# A minibinder against a Veillonella DUF3343 protein

Our starting design was a helical minibinder of 74 residues. It lay against its target, a DUF3343 domain-containing protein from Veillonella, using its second and third helices and the loop between them. Every structure and binding change we will discuss was computed rather than measured, and reflects a model's assessment of each variant's interface.

The target sequence: YYKSVRYYGFYCRRKFSEIIMDIVILFTSYYFADKTDKILTKEGLDFKLIPVPTEISDACGLAIRIKPELLTSVQQIMEENRISSSHIYYYEKGKKPILYK

The starting binder: ERERLKKLIRRRMKEMRRLMKKKGLSGPNMSKEQRKFYLIYEEFMENFMKSKRLKGAEENVNQFFQIIVRRLDE

Predicted starting complex, target first:
Amino acid sequence: YYKSVRYYGFYCRRKFSEIIMDIVILFTSYYFADKTDKILTKEGLDFKLIPVPTEISDACGLAIRIKPELLTSVQQIMEENRISSSHIYYYEKGKKPILYK
Amino acid sequence: ERERLKKLIRRRMKEMRRLMKKKGLSGPNMSKEQRKFYLIYEEFMENFMKSKRLKGAEENVNQFFQIIVRRLDE
């Protein structure tokens, strides 16, 4: 009982382990999602092409899920190939997504 | 409107299964890439059946269907 109240009050005083969430990249069109899938596959990167998770949007679409350490590399490849993304989220299944950009 | 959209989705799902049978694509006869896109297709359509968004839904389903059909032909 006291611990649960102090846990909230201690949140600012205790270092929590960094919560590592995956990155989900949304695209402005299916064409760009498809193109990214082909390019990242050719580059041999560890990614997944997925339907947009319902936690992120009720609008259906295709997205790319990657580990966060790959984000900079993937964004650079997309930029070099003129691929437009719409939004990028921190994502964990069953939790509220956090907008990255 | 929502029931009409669900009917369209069910029709597209039946159409995809018929197309796969016609192409001889069954579980053991699918490549890894074809199976990847078939599973993405099924998940997408199930999510769409649960969706309450109606604006642009028919166009969205049709565009997605075209992408998946093309990838299954590759």
């Amino acid at each position: 009982y006291y611990k649960s109240v102090r846990y909230y009050g201690f949140y600012c005083r205790r270092k929590f382990s960094e919560i590592i969430m995956d990155i989900v990249i949304l695209f402005t069109s299916y064409y760009f999602a498809d193109k990214t899938d082909k390019i990242l596959t050719k580059e041999g990167l560890d990614f997944k092409l997925i339907p947009v998770p319902t936690e992120i949007s009720d609008a259906c679409g295709l997205a790319i899920r990657i580990k966060p350490e790959l984000l900079t590399s993937v964004q650079q490849i997309m930029e070099e190939n003129r691929i437009s993304s719409s939004h990028i989220y921190y994502y964990e299944k069953g939790k509220k997504p956090i907008l990255y950009k | 409107e929502r029931e009409r959209l669900k009917k369209l989705i069910r029709r597209r799902m039946k159409e995809m299964r018929r197309l796969m049978k016609k192409k001889g694509l069954s579980g053991p006869n699918m490549s890894k890439e074809q199976r990847k896109f078939y599973l993405i297709y099924e998940e997408f359509m199930e999510n769409f059946m649960k969706s309450k968004r109606l604006k642009g839904a028919e166009e969205n389903v049709n565009q997605f269907f075209q992408i998946i059909v093309r990838r299954l032909d590759e």

Helix 2 of the binder rested F37 and I40 on a target strand carrying L49 and P51, while its F44 and F48 met the target loop around C60. The binder's connecting loop passed target D58 and A59. Helix 3 gathered N60, Q63 and F64 around target Y30, and charged binder residues along the edge paired with target D34, D37 and K38.

Each candidate was made by mutating the best design so far, which we will call the template.

## The target strand and the surroundings of Y30

The first candidate combined I40->L and I68->T, and its predicted affinity stood far below that of the template. Binder I40 had rested on target L49 and P51, whereas I68 had no steady partner on the target. The variant could not be placed with confidence. A change in branching at the interface or a more polar helix 3 might have been responsible, but the pair did not separate the two.

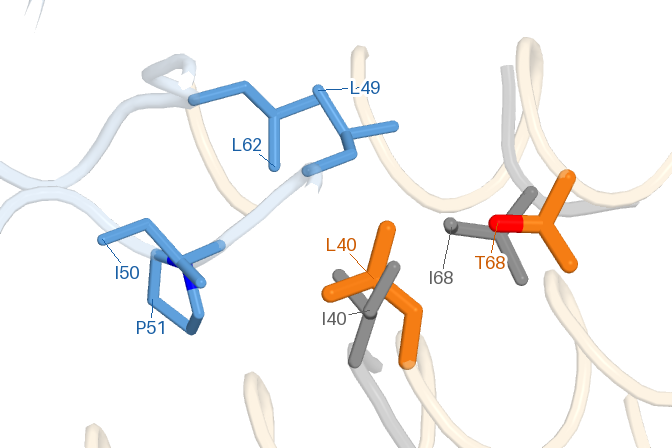
Binder mutations I40->L and I68->T with target L49, I50, P51 and L62, showing old side chains in gray, new ones in orange and target residues in blue. The close-ups each come from a single predicted structure, whose polar contacts are dashed; the text goes by what most predictions agree on, which may be fewer bonds.

The F64->D variant was predicted to be a much worse binder than the template. The phenylalanine had lain against target Y30 and L62, and with aspartate no reliable arrangement emerged. Burying a small, charged group between an aromatic ring and a leucine would presumably cost it its water with little in return.

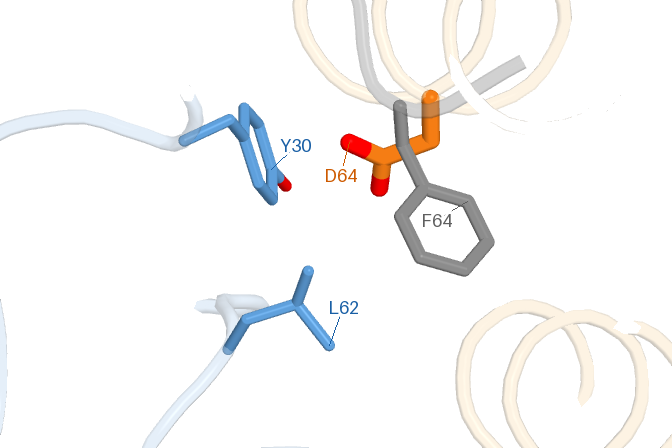
Binder F64->D beside target Y30 and L62, with the variant laid onto the earlier design's pose.

Together, N47->Q and F64->M made for a worse binder in the prediction. Binder N47 had touched target T54, and F64 had touched target Y30 and L62. The new complex was too uncertain to show where the longer amide or the flexible methionine went, so neither could be singled out.

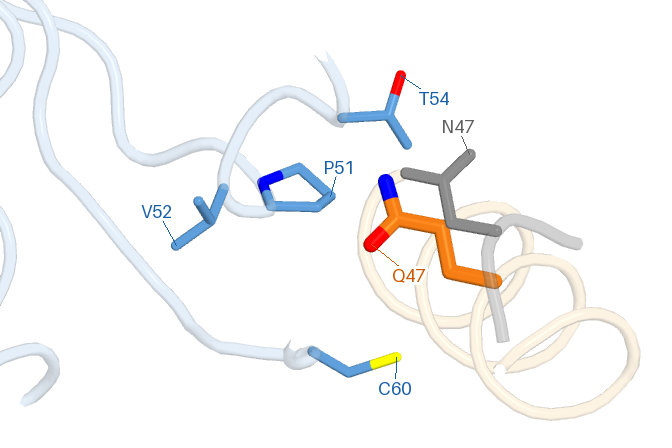
Binder N47->Q with target P51, V52, T54 and C60.

The I67->L variant gained a great deal of predicted affinity and became the template. On helix 3, isoleucine had only grazed target Y30 and D34, while leucine settled against both. The two side chains have the same atoms, but leucine branches one carbon farther from the backbone, which plausibly moved its bulk within reach of the target. It also tends to suit a helix better.

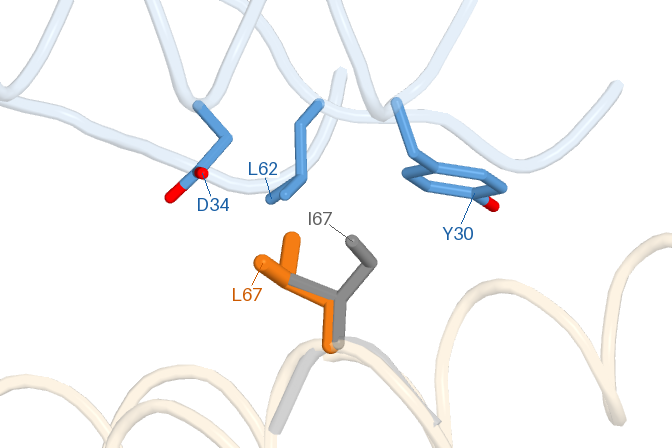
Binder I67->L with target Y30, D34 and L62.

Relative to this template, F64->Y was expected to bind far worse. Here the binder's phenylalanine had leaned on target Y30, and the tyrosine variant had no dependable placement. Only a hydroxyl had been added, which suggested that the site lacked either room or a hydrogen-bonding partner for it.

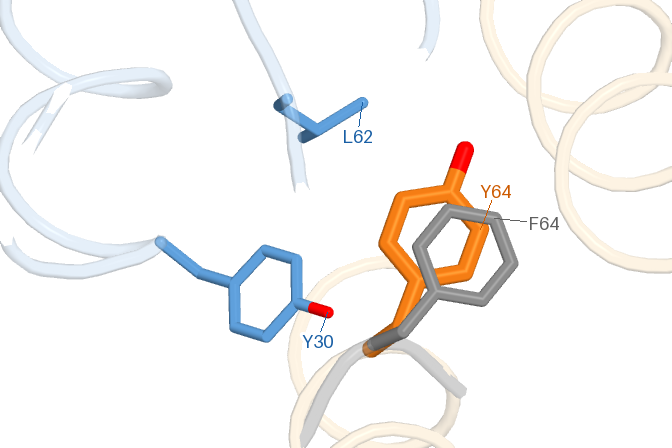
Binder F64->Y with target Y30 and L62.

## Along the binder's third helix

Computed affinity after D73->A stood above that of the template, so A73 was carried forward with L67. Neither aspartate nor alanine made steady contact with the target from this spot at the end of helix 3, and binder R70 actually lost its salt bridge to target D34. The contacts did not explain the gain, although alanine's liking for helices may have contributed.

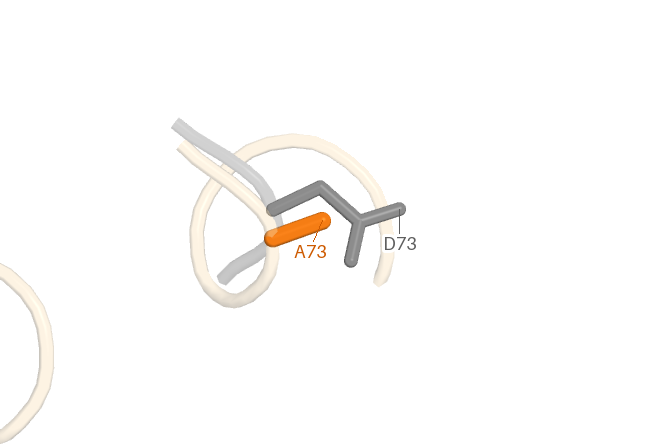
Binder D73->A, with no target residue close enough to be drawn.

The F64->M variant, now with no accompanying mutation, was modelled as a worse binder than the template. Methionine still reached target Y30 and L62, as the ring had, but binder F44 lost its contact with Y30. With phenylalanine at 44, the change at 64 seemed to disturb how the two helices shared that tyrosine.

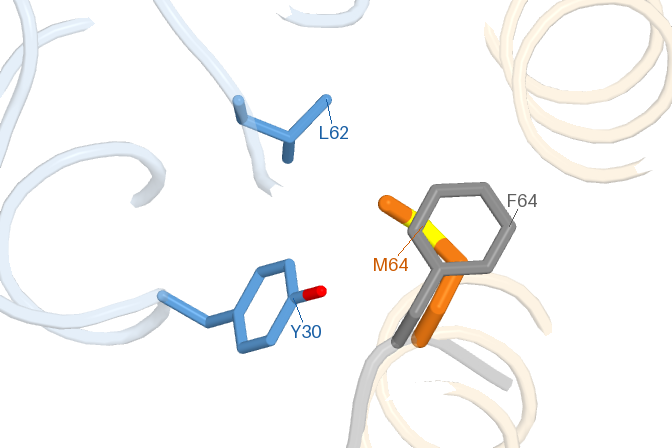
Binder F64->M with target Y30 and L62.

## The binder's second helix and connecting loop

Pairing I40->F with K52->L made for a much poorer predicted binder. Binder I40 had covered target L49 and P51, while K52, in the loop, had only brushed target D58. No trustworthy complex came out. The large ring may have crowded the strand, or removing a positive charge near an aspartate may have mattered.

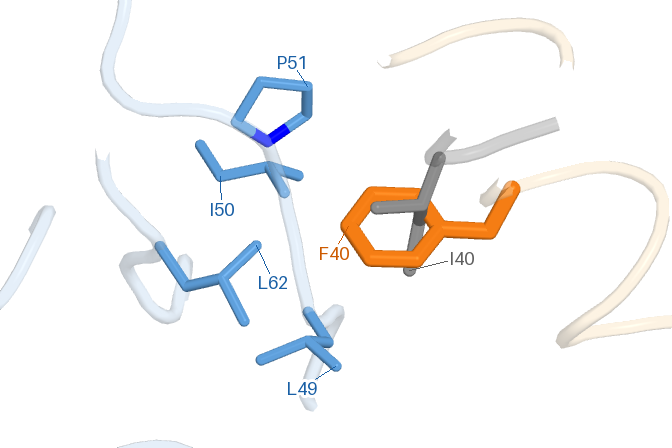
Binder I40->F with target L49, I50, P51 and L62.

The R53->I variant lost predicted affinity. This loop arginine had formed a salt bridge with target D58 and lain against A59. Isoleucine touched both but could not pair with the charge. Elsewhere, binder F44 picked up target L62, while binder I40, N47 and F64 let go of target P51, T54 and L62, respectively. The loss could therefore have reflected both the missing salt bridge and a wider shift in fit.

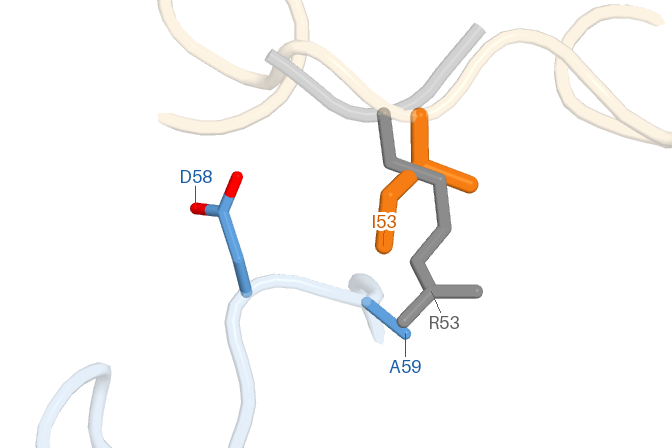
Binder R53->I with target D58 and A59.

Compared with the template, the candidate carrying F37->P and I40->V was expected to bind far more weakly. Both original residues had rested on target L49, with I40 also reaching P51, and the variant's position was left uncertain. Proline interrupts a helix's backbone hydrogen bonds and valine has less reach than isoleucine, so either could have loosened helix 2 from the strand.

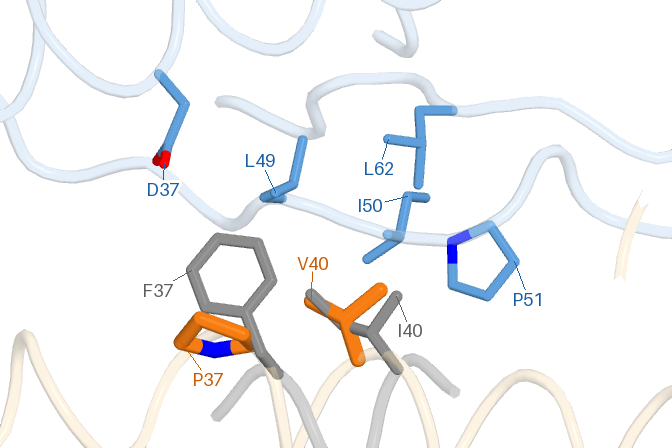
Binder F37->P and I40->V with target D37, L49, I50, P51 and L62.

Predicted affinity after R53->K and N60->I fell far below the template's. Binder R53 had paired with target D58, and N60, on helix 3, had hydrogen-bonded to target Y30 and the backbone of C60. Lysine kept the charge in a different shape, while isoleucine could form neither hydrogen bond. Without a credible structure for the complex, the cause remained open.

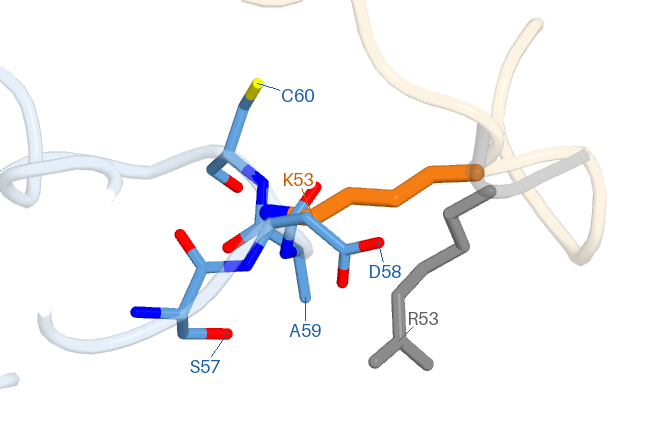
Binder R53->K near target S57, D58, A59 and C60, with the variant laid onto the earlier design's pose.

## Between target Y30 and the C60 loop

The variant with F44->M and F64->M was predicted to be a better binder than the template, and both mutations were kept. Binder M44 touched the same target residues as the ring before it: Y30, P51, C60 and G61. Binder M64 held target Y30 but gave up L62, and binder N47 left target T54, so the contacts alone did not account for the gain.

Recall that F64->M by itself had lowered predicted binding on this same template. Its effect may have depended on its neighbor, with two flexible chains fitting around the tyrosine together, or M44 may simply have outweighed it. F44->M was never tried alone.

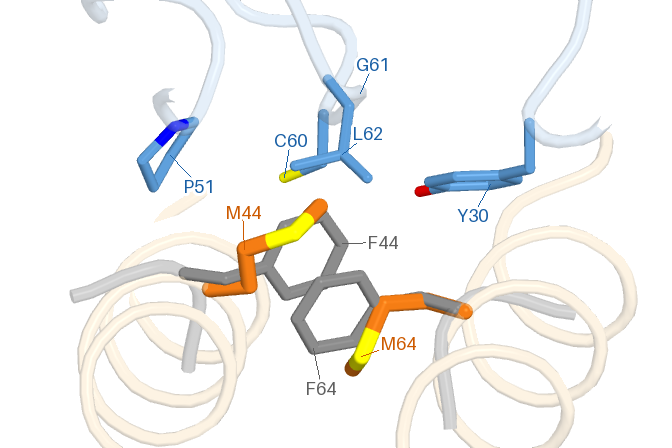
Binder F44->M and F64->M with target Y30, P51, C60, G61 and L62.

Against the target, E43->M with M64->F left predicted binding about unchanged, and the template stayed. Binder position 43 touched target P51 as either residue. The restored phenylalanine reached target L62 as well as Y30, while binder I40 slipped off P51. With M44 present, either side chain seemed acceptable at 64, though the two mutations could have offset each other.

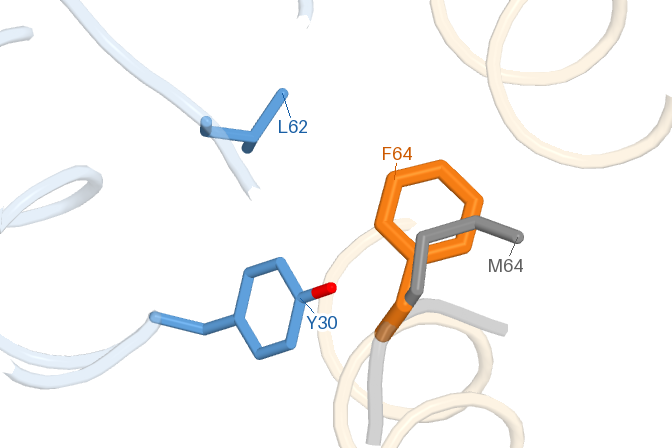
Binder M64->F with target Y30 and L62.

The N60->L variant roughly kept its predicted affinity and was not adopted. Leucine stayed against target Y30 but surrendered the hydrogen bonds to that residue and to the C60 backbone. Meanwhile binder M64 gained target L62, and binder R53 traded its packing against target A59 for a hydrogen bond to that residue's backbone. Apparently the asparagine's bonds were replaceable when other contacts compensated.

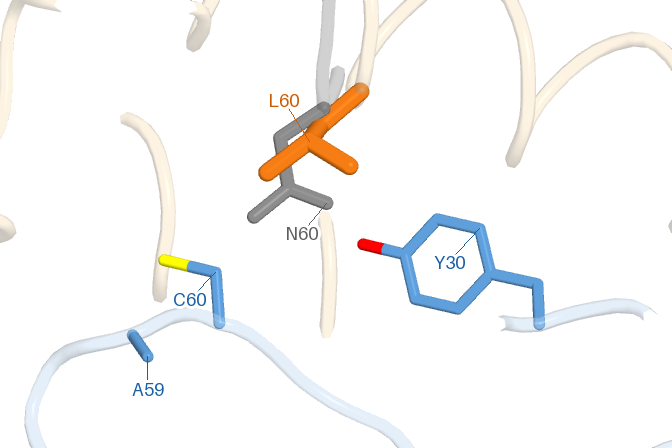
Binder N60->L with target Y30, A59 and C60.

Relative to the template, F48->K was computed to bind far worse. Lysine still touched target C60, as the phenylalanine had, and binder N47 and N60 even gained packing against target T54 and C60, respectively. Contact alone was a poor guide here. A likely explanation was that a charged, flexible chain could not replace a broad nonpolar ring over the cysteine.

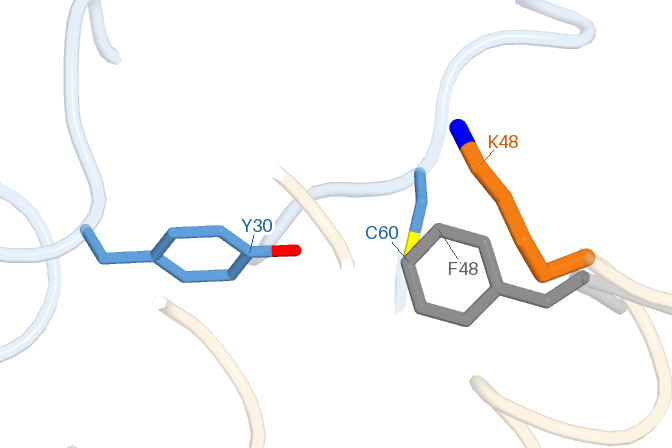
Binder F48->K with target Y30 and C60.

## Across the target's strand and helix

Modelled affinity after I40->D stood far below that of the template. Isoleucine had given target L49 and P51 a hydrophobic partner, and the aspartate variant found no convincing seat. Those side chains offer nothing to stabilize a carboxylate, which probably made this a costly place for a charge.

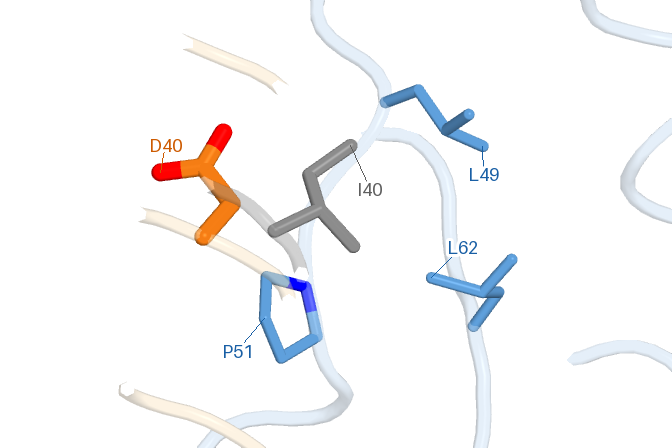
Binder I40->D near target L49, P51 and L62, with the variant laid onto the earlier design's pose.

The E33->S variant was predicted to be about as good a binder as the template, which was retained. The glutamate on helix 2 had sat near target D37, negative beside negative, and serine made no lasting contact. Removing that apparent repulsion brought no clear benefit, perhaps because water and binder K36 already softened it.

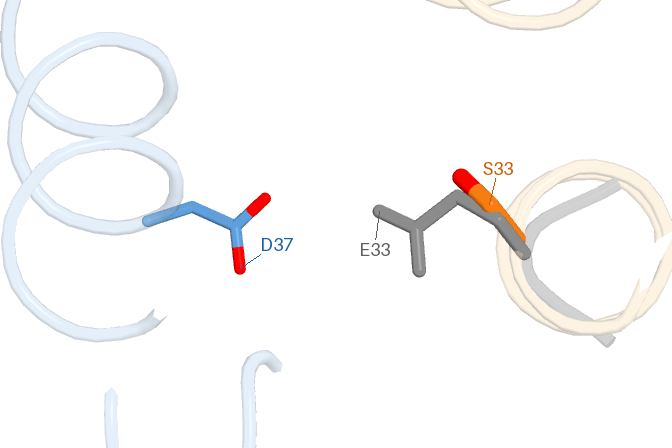
Binder E33->S with target D37.

The mutation L67->Q made for a much worse binder in the model. Leucine had pressed against target Y30 and D34, whereas glutamine kept only Y30. Binder M44 also lost that tyrosine, and binder N60 lost its hydrogen bonds to target Y30 and C60. New packing of binder N47 on target T54, and of N60 on target C60, evidently did not compensate. A polar amide at 67 seemed to unsettle the whole group around the tyrosine.

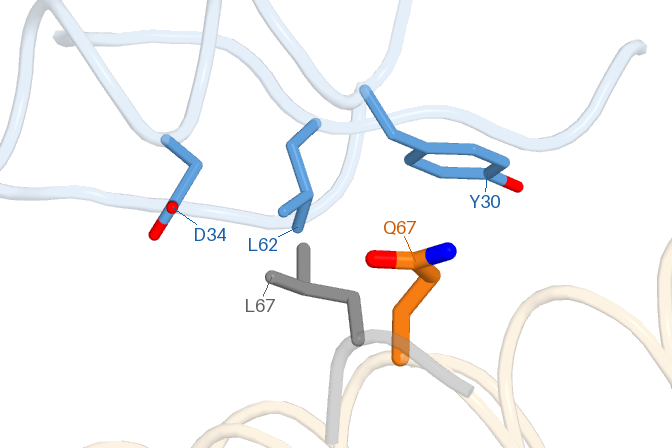
Binder L67->Q with target Y30, D34 and L62.

## The interface as a whole

The best design carried F44->M, F64->M, I67->L and D73->A. It was predicted to bind far better than the starting design, and its interface was modelled with confidence.

Its sequence: ERERLKKLIRRRMKEMRRLMKKKGLSGPNMSKEQRKFYLIYEEMMENFMKSKRLKGAEENVNQMFQLIVRRLAE

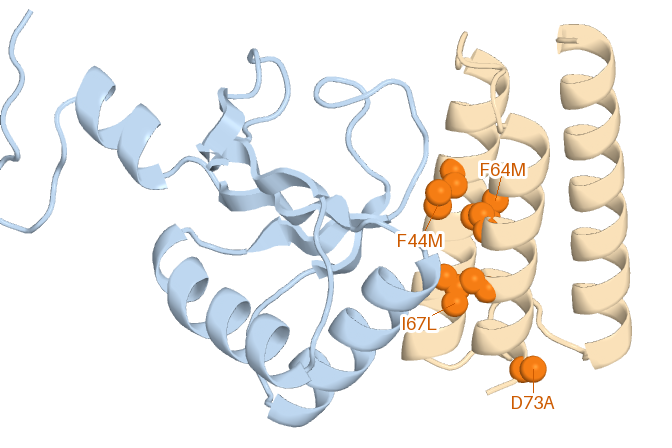
The whole final complex, with the target in pale blue, the binder in pale orange and the side chains that differ from the start as orange spheres.

So what did this target want from a binder? The predictions favored a well-fitted nonpolar surround for target Y30, most clearly through leucine at binder position 67, in preference to isoleucine or glutamine. Methionines at 44 and 64 were favored as a pair, and phenylalanine remained plausible at 64. The favored design also kept F48 over target C60, and F37 and I40 on the target strand, although F37 was never changed alone.

Around that core, the predictions preferred arginine to isoleucine at binder position 53, facing target D58, and alanine to aspartate at 73, away from the contact surface. They accepted asparagine or leucine at 60, and glutamate or serine at 33. Binder K36, R71 and E74 formed salt bridges with the target helix, but their importance went untested.

The changes to avoid, by these predictions, were aspartate at 40 or 64, lysine at 48, tyrosine at 64 and glutamine at 67. Each put a charged or polar group where the modelled interface favored a hydrophobic side chain of suitable shape.